A nanobody against ribosomal protein bS20

The target was small ribosomal subunit protein bS20 from Chloroflexota: MANTPSAKKRIRGTERKTARNKMRRSKLRTAVRGAREALAQTAPDAAHKAVMEAISHLDKAAGKRVIHRKNAARRKGRLMKQLSALENKK

The starting binder was a nanobody: QVQLQESGGGLVQPGGSLRLSCAASGSGLYIKEMGWYRQTPGNQRELVATIDYFGSTKYADSLKGRFTISRENAENTVYLQMNSLKPEDTAIYYCKYTLIRRSGGDEDYWGQGTQVTVSS

Predicted complex (target, then binder):
């Protein structure tokens, strides 16, 4: 029966983990959007900082298994390619 | 092509202080994390301290309060301030940088090490 004390404790633990994962996904979306906007504005210094921040969130999300590591690597690669191209244009 | 240049090691008396430096040279560096490790003969290399791009630090528990890691982003340089040195701190100290490759993966680089000797 799912209503045992051990099962109820497990359900409350799952609810807290789900709330943390939702927060991490939201922070990740915000950071990635910020990086894309900074890259589009062709402001190298701002883009550098915003991309590094997005990468930090991607790494944290992958480490907590909120997203797959291959997904994180692919998204980091795209951001880094765009940043490198922007900084080379000088 | 990343090159790491360590400096600041040497001989010091117990209770003394040393400041280690490690600078990275190269173009297009995206440094995710910098850190210091140390190794004594016959033992595995152990963590001393790390600092990430945003200044967040981590220290080995046994070294809290005596060592301070810091970084200078404009010069791609990491420092280790070592105070109240003890003979047990005698080791080769290595800097480590973790860079973000263009593919999005991490790549680690190690310095060649600098000897710290704490002895009367």
């Amino acid at each position: 029966m799912a209503n045992t004390p051990s099962a109820k404790k497990r359900i409350r633990g799952t609810e807290r983990k789900t709330a943390r994962n939702k927060m991490r996904r939201s922070k990740l979306r915000t950071a990635v959007r910020g990086a894309r906007e900074a890259l589009a504005q062709t402001a190298p210094d701002a883009a550098h900082k915003a991309v590094m921040e997005a990468i930090s969130h991607l790494d944290k999300a992958a480490g907590k298994r909120v997203i797959h590591r291959k997904n994180a690597a692919r998204r980091k690669g795209r951001l880094m390619k765009q940043l490198s191209a922007l900084e080379n244009k000088k | 092509q990343v090159q790491l240049q360590e400096s600041g090691g040497g001989l010091v008396q117990p209770g003394g202080s040393l400041r280690l430096s490690c600078a990275a040279s190269g173009s297009g560096l995206y440094i995710k994390e910098m850190g210091w490790y140390r190794q004594t003969p016959g033992n595995q290399r152990e963590l001393v301290a790390t600092i990430d791009y945003f200044g967040s630090t981590k220290y080995a528990d046994s070294l809290k309060g005596r060592f301070t890691i810091s970084r200078e982003n404009a010069e791609n340089t990491v420092y280790l301030q070592m105070n109240s040195l003890k003979p047990e701190d005698t080791a080769i100290y290595y800097c480590k940088y973790t860079l973000i490759r263009r593919s999005g993966g991490d790549e680690d680089y190690w310095g060649q090490g600098t000897q710290v000797t704490v002895s009367s």

The site lay on two helical stretches of the target, H48 to K60 and K76 to E87, where nonpolar M52, I55, M80 and L83 sat among charged residues. In the binder, numbered sequentially along its chain, Y30 of CDR1 rested against target H48, M80 and L83 and hydrogen-bonded to E87. Binder K32 formed a salt bridge with target D59. Y53 and F54 of CDR2 gathered around target M52, while I100 of CDR3 met target M52, I55 and M80.

All structures and effects described here were computed from predicted interfaces, and none was measured. Each design was made from, and compared with, the parent sequence, meaning the best one up to that point.

With Y53F/D106S, the binder was predicted to bind less tightly, and the complex could not be modelled reliably. Binder Y53 had lain against target H48 and M52, and phenylalanine kept its ring but not its hydroxyl. D106S removed a charge near the similarly charged target D59, which would ordinarily help. The old contacts did not explain the loss.

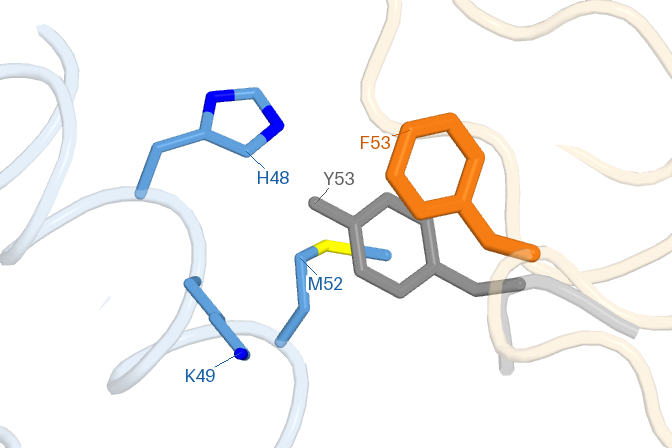
Y53F laid onto the parent pose near target H48, K49 and M52, with the old side chain gray, the new one orange and target residues blue. Dashes in these pictures mark polar contacts in a single prediction; a bond that most other predictions lack is treated as absent in the text.

Against the parent sequence, R102L/S103T won on predicted affinity and became the new parent. Binder R102 had rested on target S84, and leucine reached M80 as well. Position 103 only grazed target A73 and G77, before and after. A nonpolar side chain plausibly suited the methionine better than a positive charge near target K81, although the two mutations were not separated.

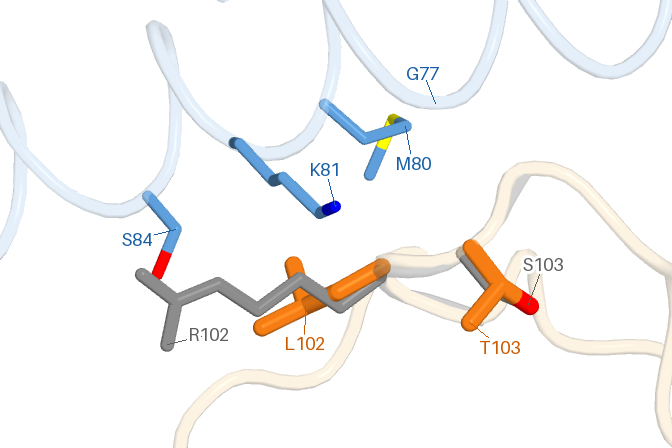
R102L/S103T beside target G77, M80, K81 and S84.

The K58N/T103N design's modelled engagement with the target remained about steady, and the parent was kept. Binder position 58 made no lasting contact as either residue, and N103 brushed target A73 and G77 as threonine had. Both positions seemed peripheral.

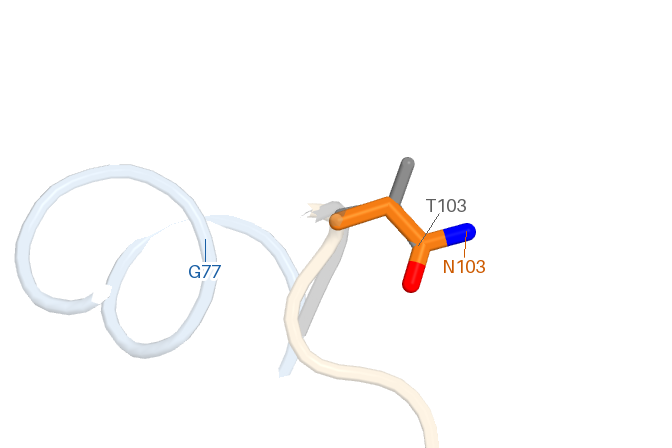
T103N beside target G77.

What I31A/F54W did was reduce predicted binding sharply. Binder position 31 stayed in marginal contact with target M52. At 54, tryptophan kept target E53 but exchanged M52 for S56, while binder L102 moved from target S84 to K81. The larger ring may have fitted poorly, or the shortened residue 31 may have given its loop less support.

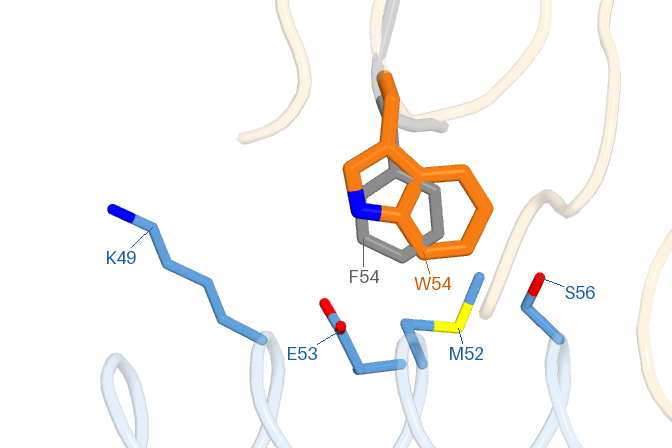
F54W among target K49, M52, E53 and S56.

With Y53D/F54I, the binder was expected to bind far less tightly, and no dependable pose emerged. Both binder rings had covered target M52. Aspartate replaced one with a negative charge close to target E53, a likely penalty, but the effect of isoleucine could not be read separately.

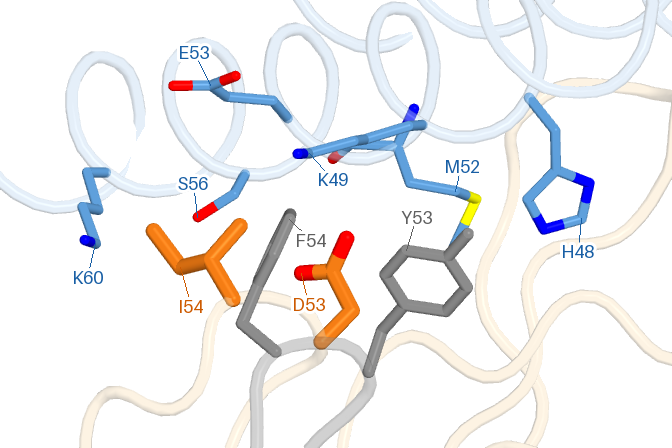
Y53D/F54I with target H48, K49, M52, E53, S56 and K60.

Against the parent sequence, Y30R/F54W lost heavily on predicted affinity, and its placement was uncertain. Arginine could in principle pair with target E87, but it lacked the broad ring that binder Y30 had laid against target H48, M80 and L83. F54W had already appeared in a poor design and may have shared responsibility.

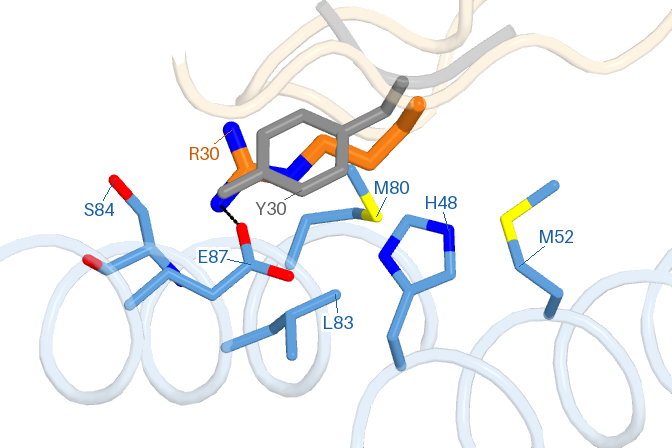
Y30R near target H48, M52, M80, L83, S84 and E87.

The R101Y/G104N design's computed engagement faded greatly. Binder R101 had only skimmed target M80, but the backbone of G104 had hydrogen-bonded to target K76. Neither replacement kept a stable contact. Glycine permits backbone angles that other residues disfavor, so the loop may have lost a shape it needed.

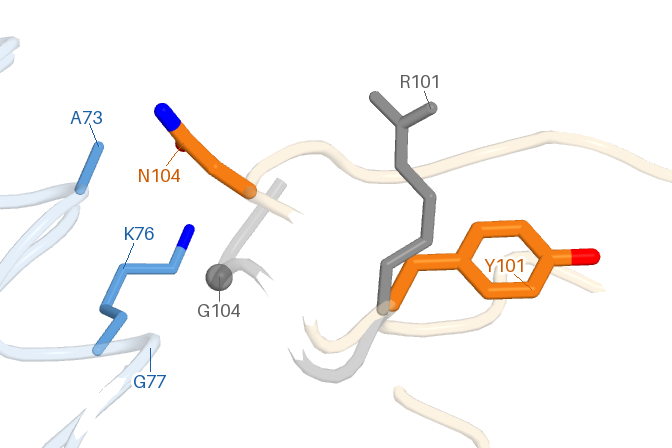
R101Y/G104N near target A73, K76 and G77.

What L102R/D106N did was lower predicted binding, and the pose shifted. Binder L102 had sat against target M80 and S84, whereas arginine made only glancing contact with these, G77 and K81. Removing the repulsion between binder D106 and target D59 did not make up the difference. This agreed with the earlier suggestion that arginine suited position 102 poorly.

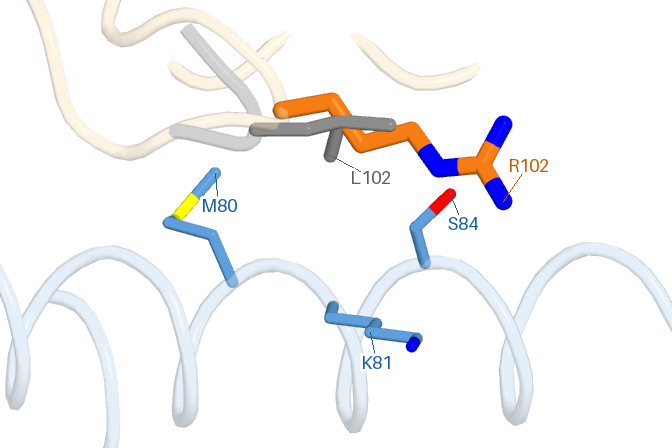
L102R beside target M80, K81 and S84.

With K32M/I100V, the binder was predicted to hold the target much less tightly and could not be placed with confidence. Methionine could not form the salt bridge that binder K32 had made with target D59. Valine shortened the side chain lying against target M52, I55 and M80. Either loss could have been responsible.

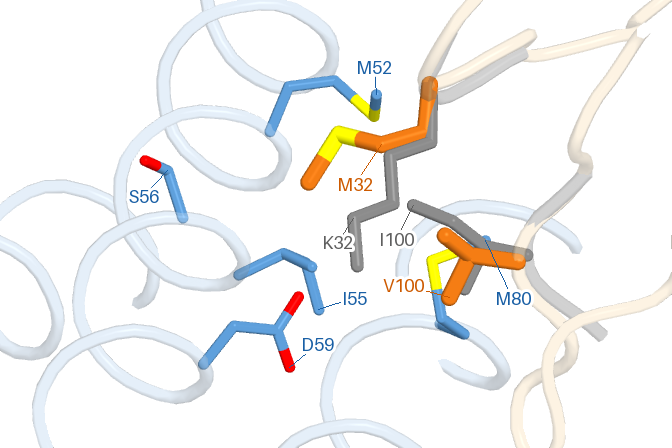
K32M/I100V laid onto the parent pose near target M52, I55, S56, D59 and M80.

Against the parent sequence, Y30N/I31L lost by a wide margin on predicted affinity, with no trustworthy pose. Binder I31 had scarcely reached target M52, so suspicion fell mainly on position 30. Asparagine could donate a hydrogen bond, but was probably too small and polar to cover target M80 and L83.

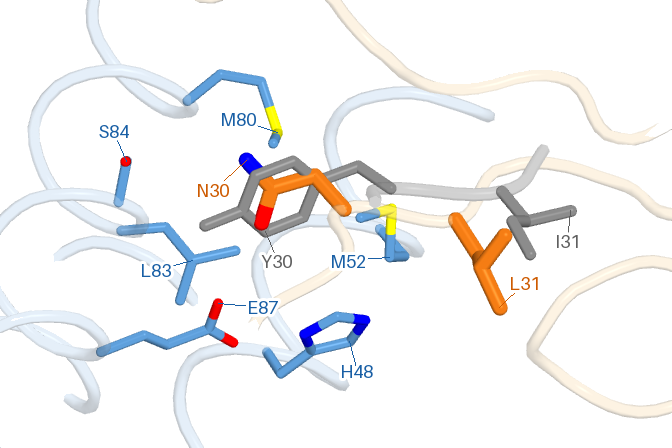
Y30N/I31L near target H48, M52, M80, L83, S84 and E87.

The F54M/G104W design's modelled engagement weakened. Binder M54 kept target E53 but lost M52, and W104 gave up the backbone hydrogen bond to target K76 without finding another partner. Binder Y53 also slid from target H48 toward E53, and Y30 gained M52. The added bulk in CDR3 apparently supplied no useful surface.

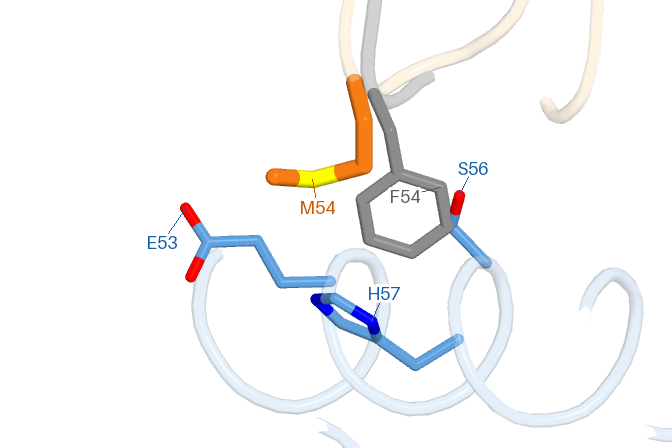
F54M near target E53, S56 and H57, with the old binder laid onto the new pose.

What Y30W/F54I did was boost predicted binding, and this design became the parent. Binder W30 kept target M80, L83 and the hydrogen bond to E87, and exchanged H48 for M52 and S84. The indole plausibly bridged the two helices while still offering a hydrogen-bond donor. Binder I54 left target M52 to lie along E53, S56, H57 and K60, and binder D52 gained a salt bridge with K60. Binder Y53 moved from target H48 to K49, G104 lost its bond to K76, and D106 no longer sat near D59. The gain belonged to the pair, but it pointed to aspartate as the likelier problem in Y53D/F54I.

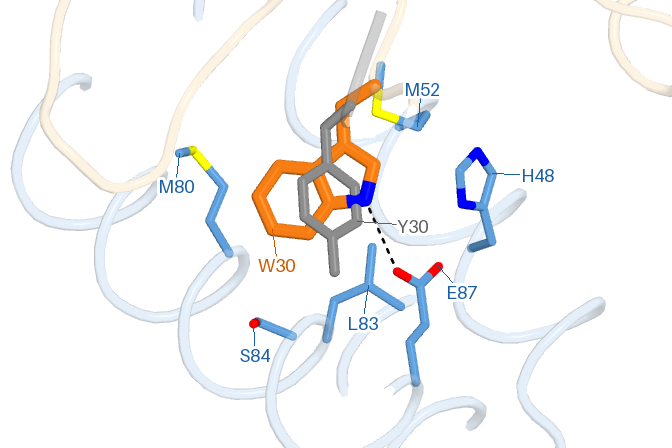
Y30W among target H48, M52, M80, L83, S84 and E87.

With I54F/L102G, the binder was expected to bind much more weakly. The restored binder F54 returned to target M52 and left H57 and K60, while W30 lost M52 and the salt bridge from binder D52 disappeared. This suggested that the two rings competed for the methionine. Glycine also removed the binder side chain that had rested on target M80 and K81, so the loss may have had two sources.

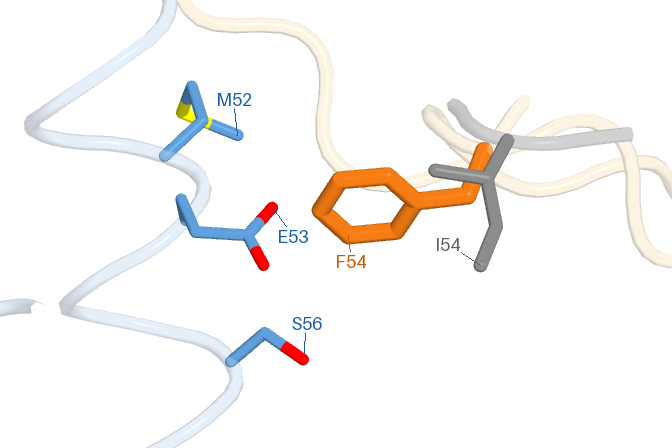
I54F near target M52, E53 and S56, with the old binder laid onto the new pose.

Against the parent sequence, W30Y/I100N lost badly on predicted affinity and gave no credible pose. Tyrosine had served at binder position 30 before, which made I100N the stronger suspect. It put a polar amide where isoleucine had met target M52, I55 and M80, a surface unlikely to repay the cost of shedding water.

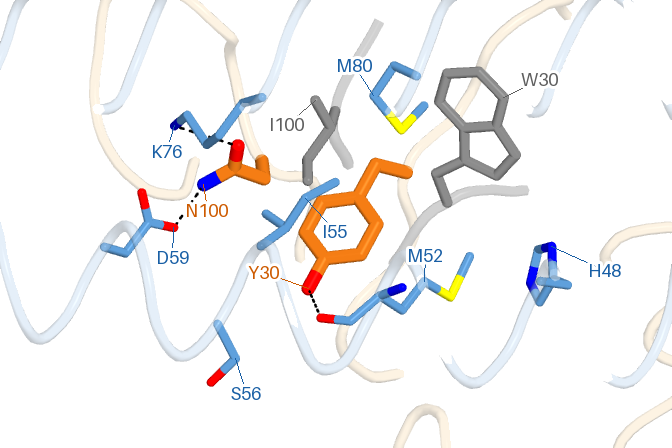
W30Y/I100N with target H48, M52, I55, S56, D59, K76 and M80.

The L102Q/G105L design's computed engagement intensified, and it became the parent. The mutated residues themselves did not explain this: binder Q102 touched target M80 and K81 more lightly than leucine had, and position 105 stayed without a regular partner. Elsewhere, binder W30 settled against target E87, K32 against I55 and I100 against K76, although I54 lost H57. A change in CDR3 shape may have seated these residues better.

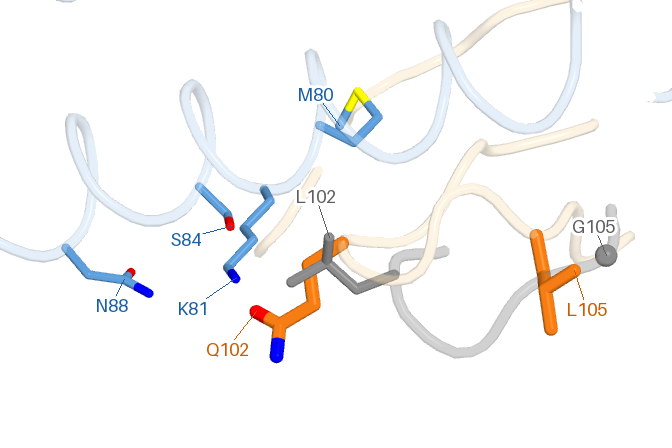
L102Q/G105L near target M80, K81, S84 and N88.

What D52L/Y53W did was reduce predicted binding. Binder L52 gave up the salt bridge to target K60 and only brushed S56. Binder W53 kept target M52 but traded K49 and E53 for H48, and W30 lost its contact with M52. The missing charge pair and crowding around the methionine were both plausible causes.

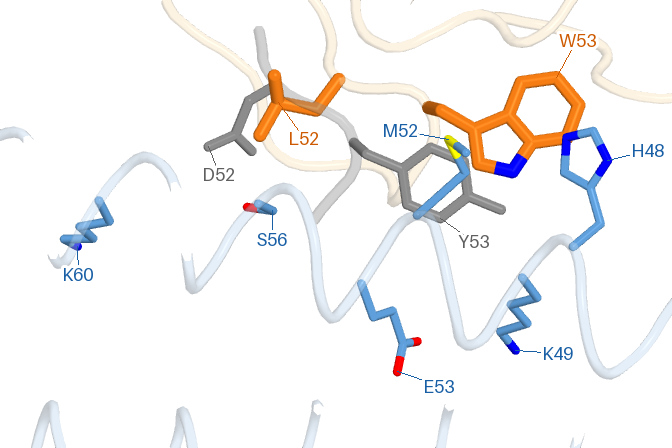
D52L/Y53W among target H48, K49, M52, E53, S56 and K60.

With I54S/G104S, the binder was predicted to bind far less tightly, and its position was left in doubt. Serine offered little of the surface that binder I54 had laid along target E53, S56 and K60. Binder G104 had only grazed target G77 and M80, but replacing it may again have disturbed the loop.

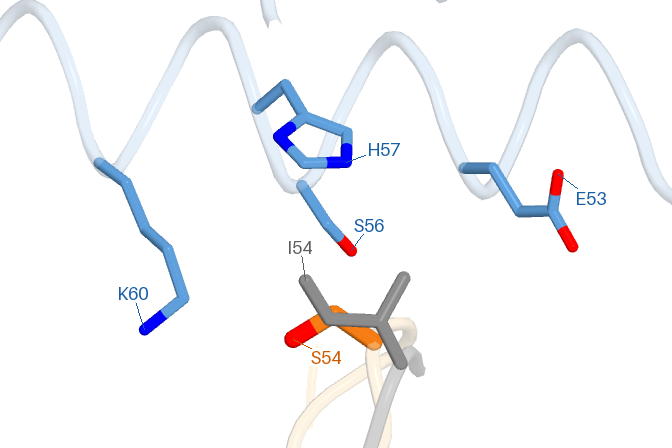
I54S laid onto the parent pose near target E53, S56, H57 and K60.

The best design overall was therefore the one produced by L102Q/G105L. It differed from the start by Y30W/F54I/R102Q/S103T/G105L, had a confidently modelled interface, and was predicted to bind far better than the starting nanobody.

Its sequence was: QVQLQESGGGLVQPGGSLRLSCAASGSGLWIKEMGWYRQTPGNQRELVATIDYIGSTKYADSLKGRFTISRENAENTVYLQMNSLKPEDTAIYYCKYTLIRQTGLDEDYWGQGTQVTVSS

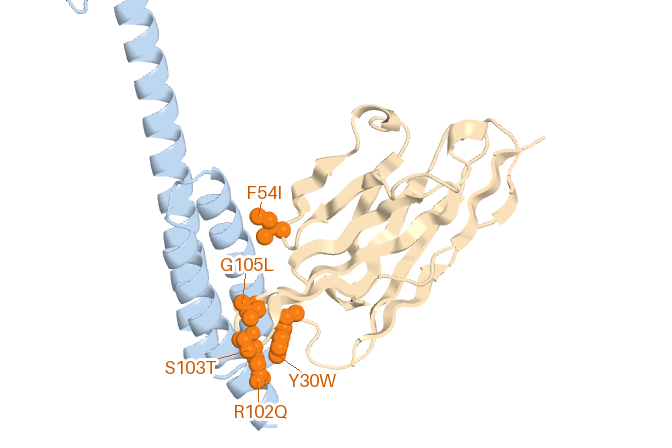
The whole final complex, with the target pale blue, the binder pale orange and side chains that differ from the start as orange spheres.

Because mutations came in pairs, the preference at any one position remained an inference. The predictions favored covering the target's nonpolar patch with a large aromatic at binder position 30, best a tryptophan spanning M52, M80 and L83 and hydrogen-bonding to E87, together with isoleucine at 100 against M52, I55 and M80. Along the first helix they favored binder Y53 beside target K49, M52 and E53, and, in company with W30, a branched aliphatic residue at 54 along E53, S56 and K60. Around this core, binder K32 paired with target D59, while binder D52 paired with target K60, supported by a hydrogen bond from binder S56.

The predictions also favored an uncharged leucine or glutamine at binder position 102 and glycine at 104, while 58 and 103 appeared tolerant. They argued against small or strongly polar residues at 30, 53 and 100, tryptophan or serine at 54, arginine or glycine at 102, and the loss of either salt bridge.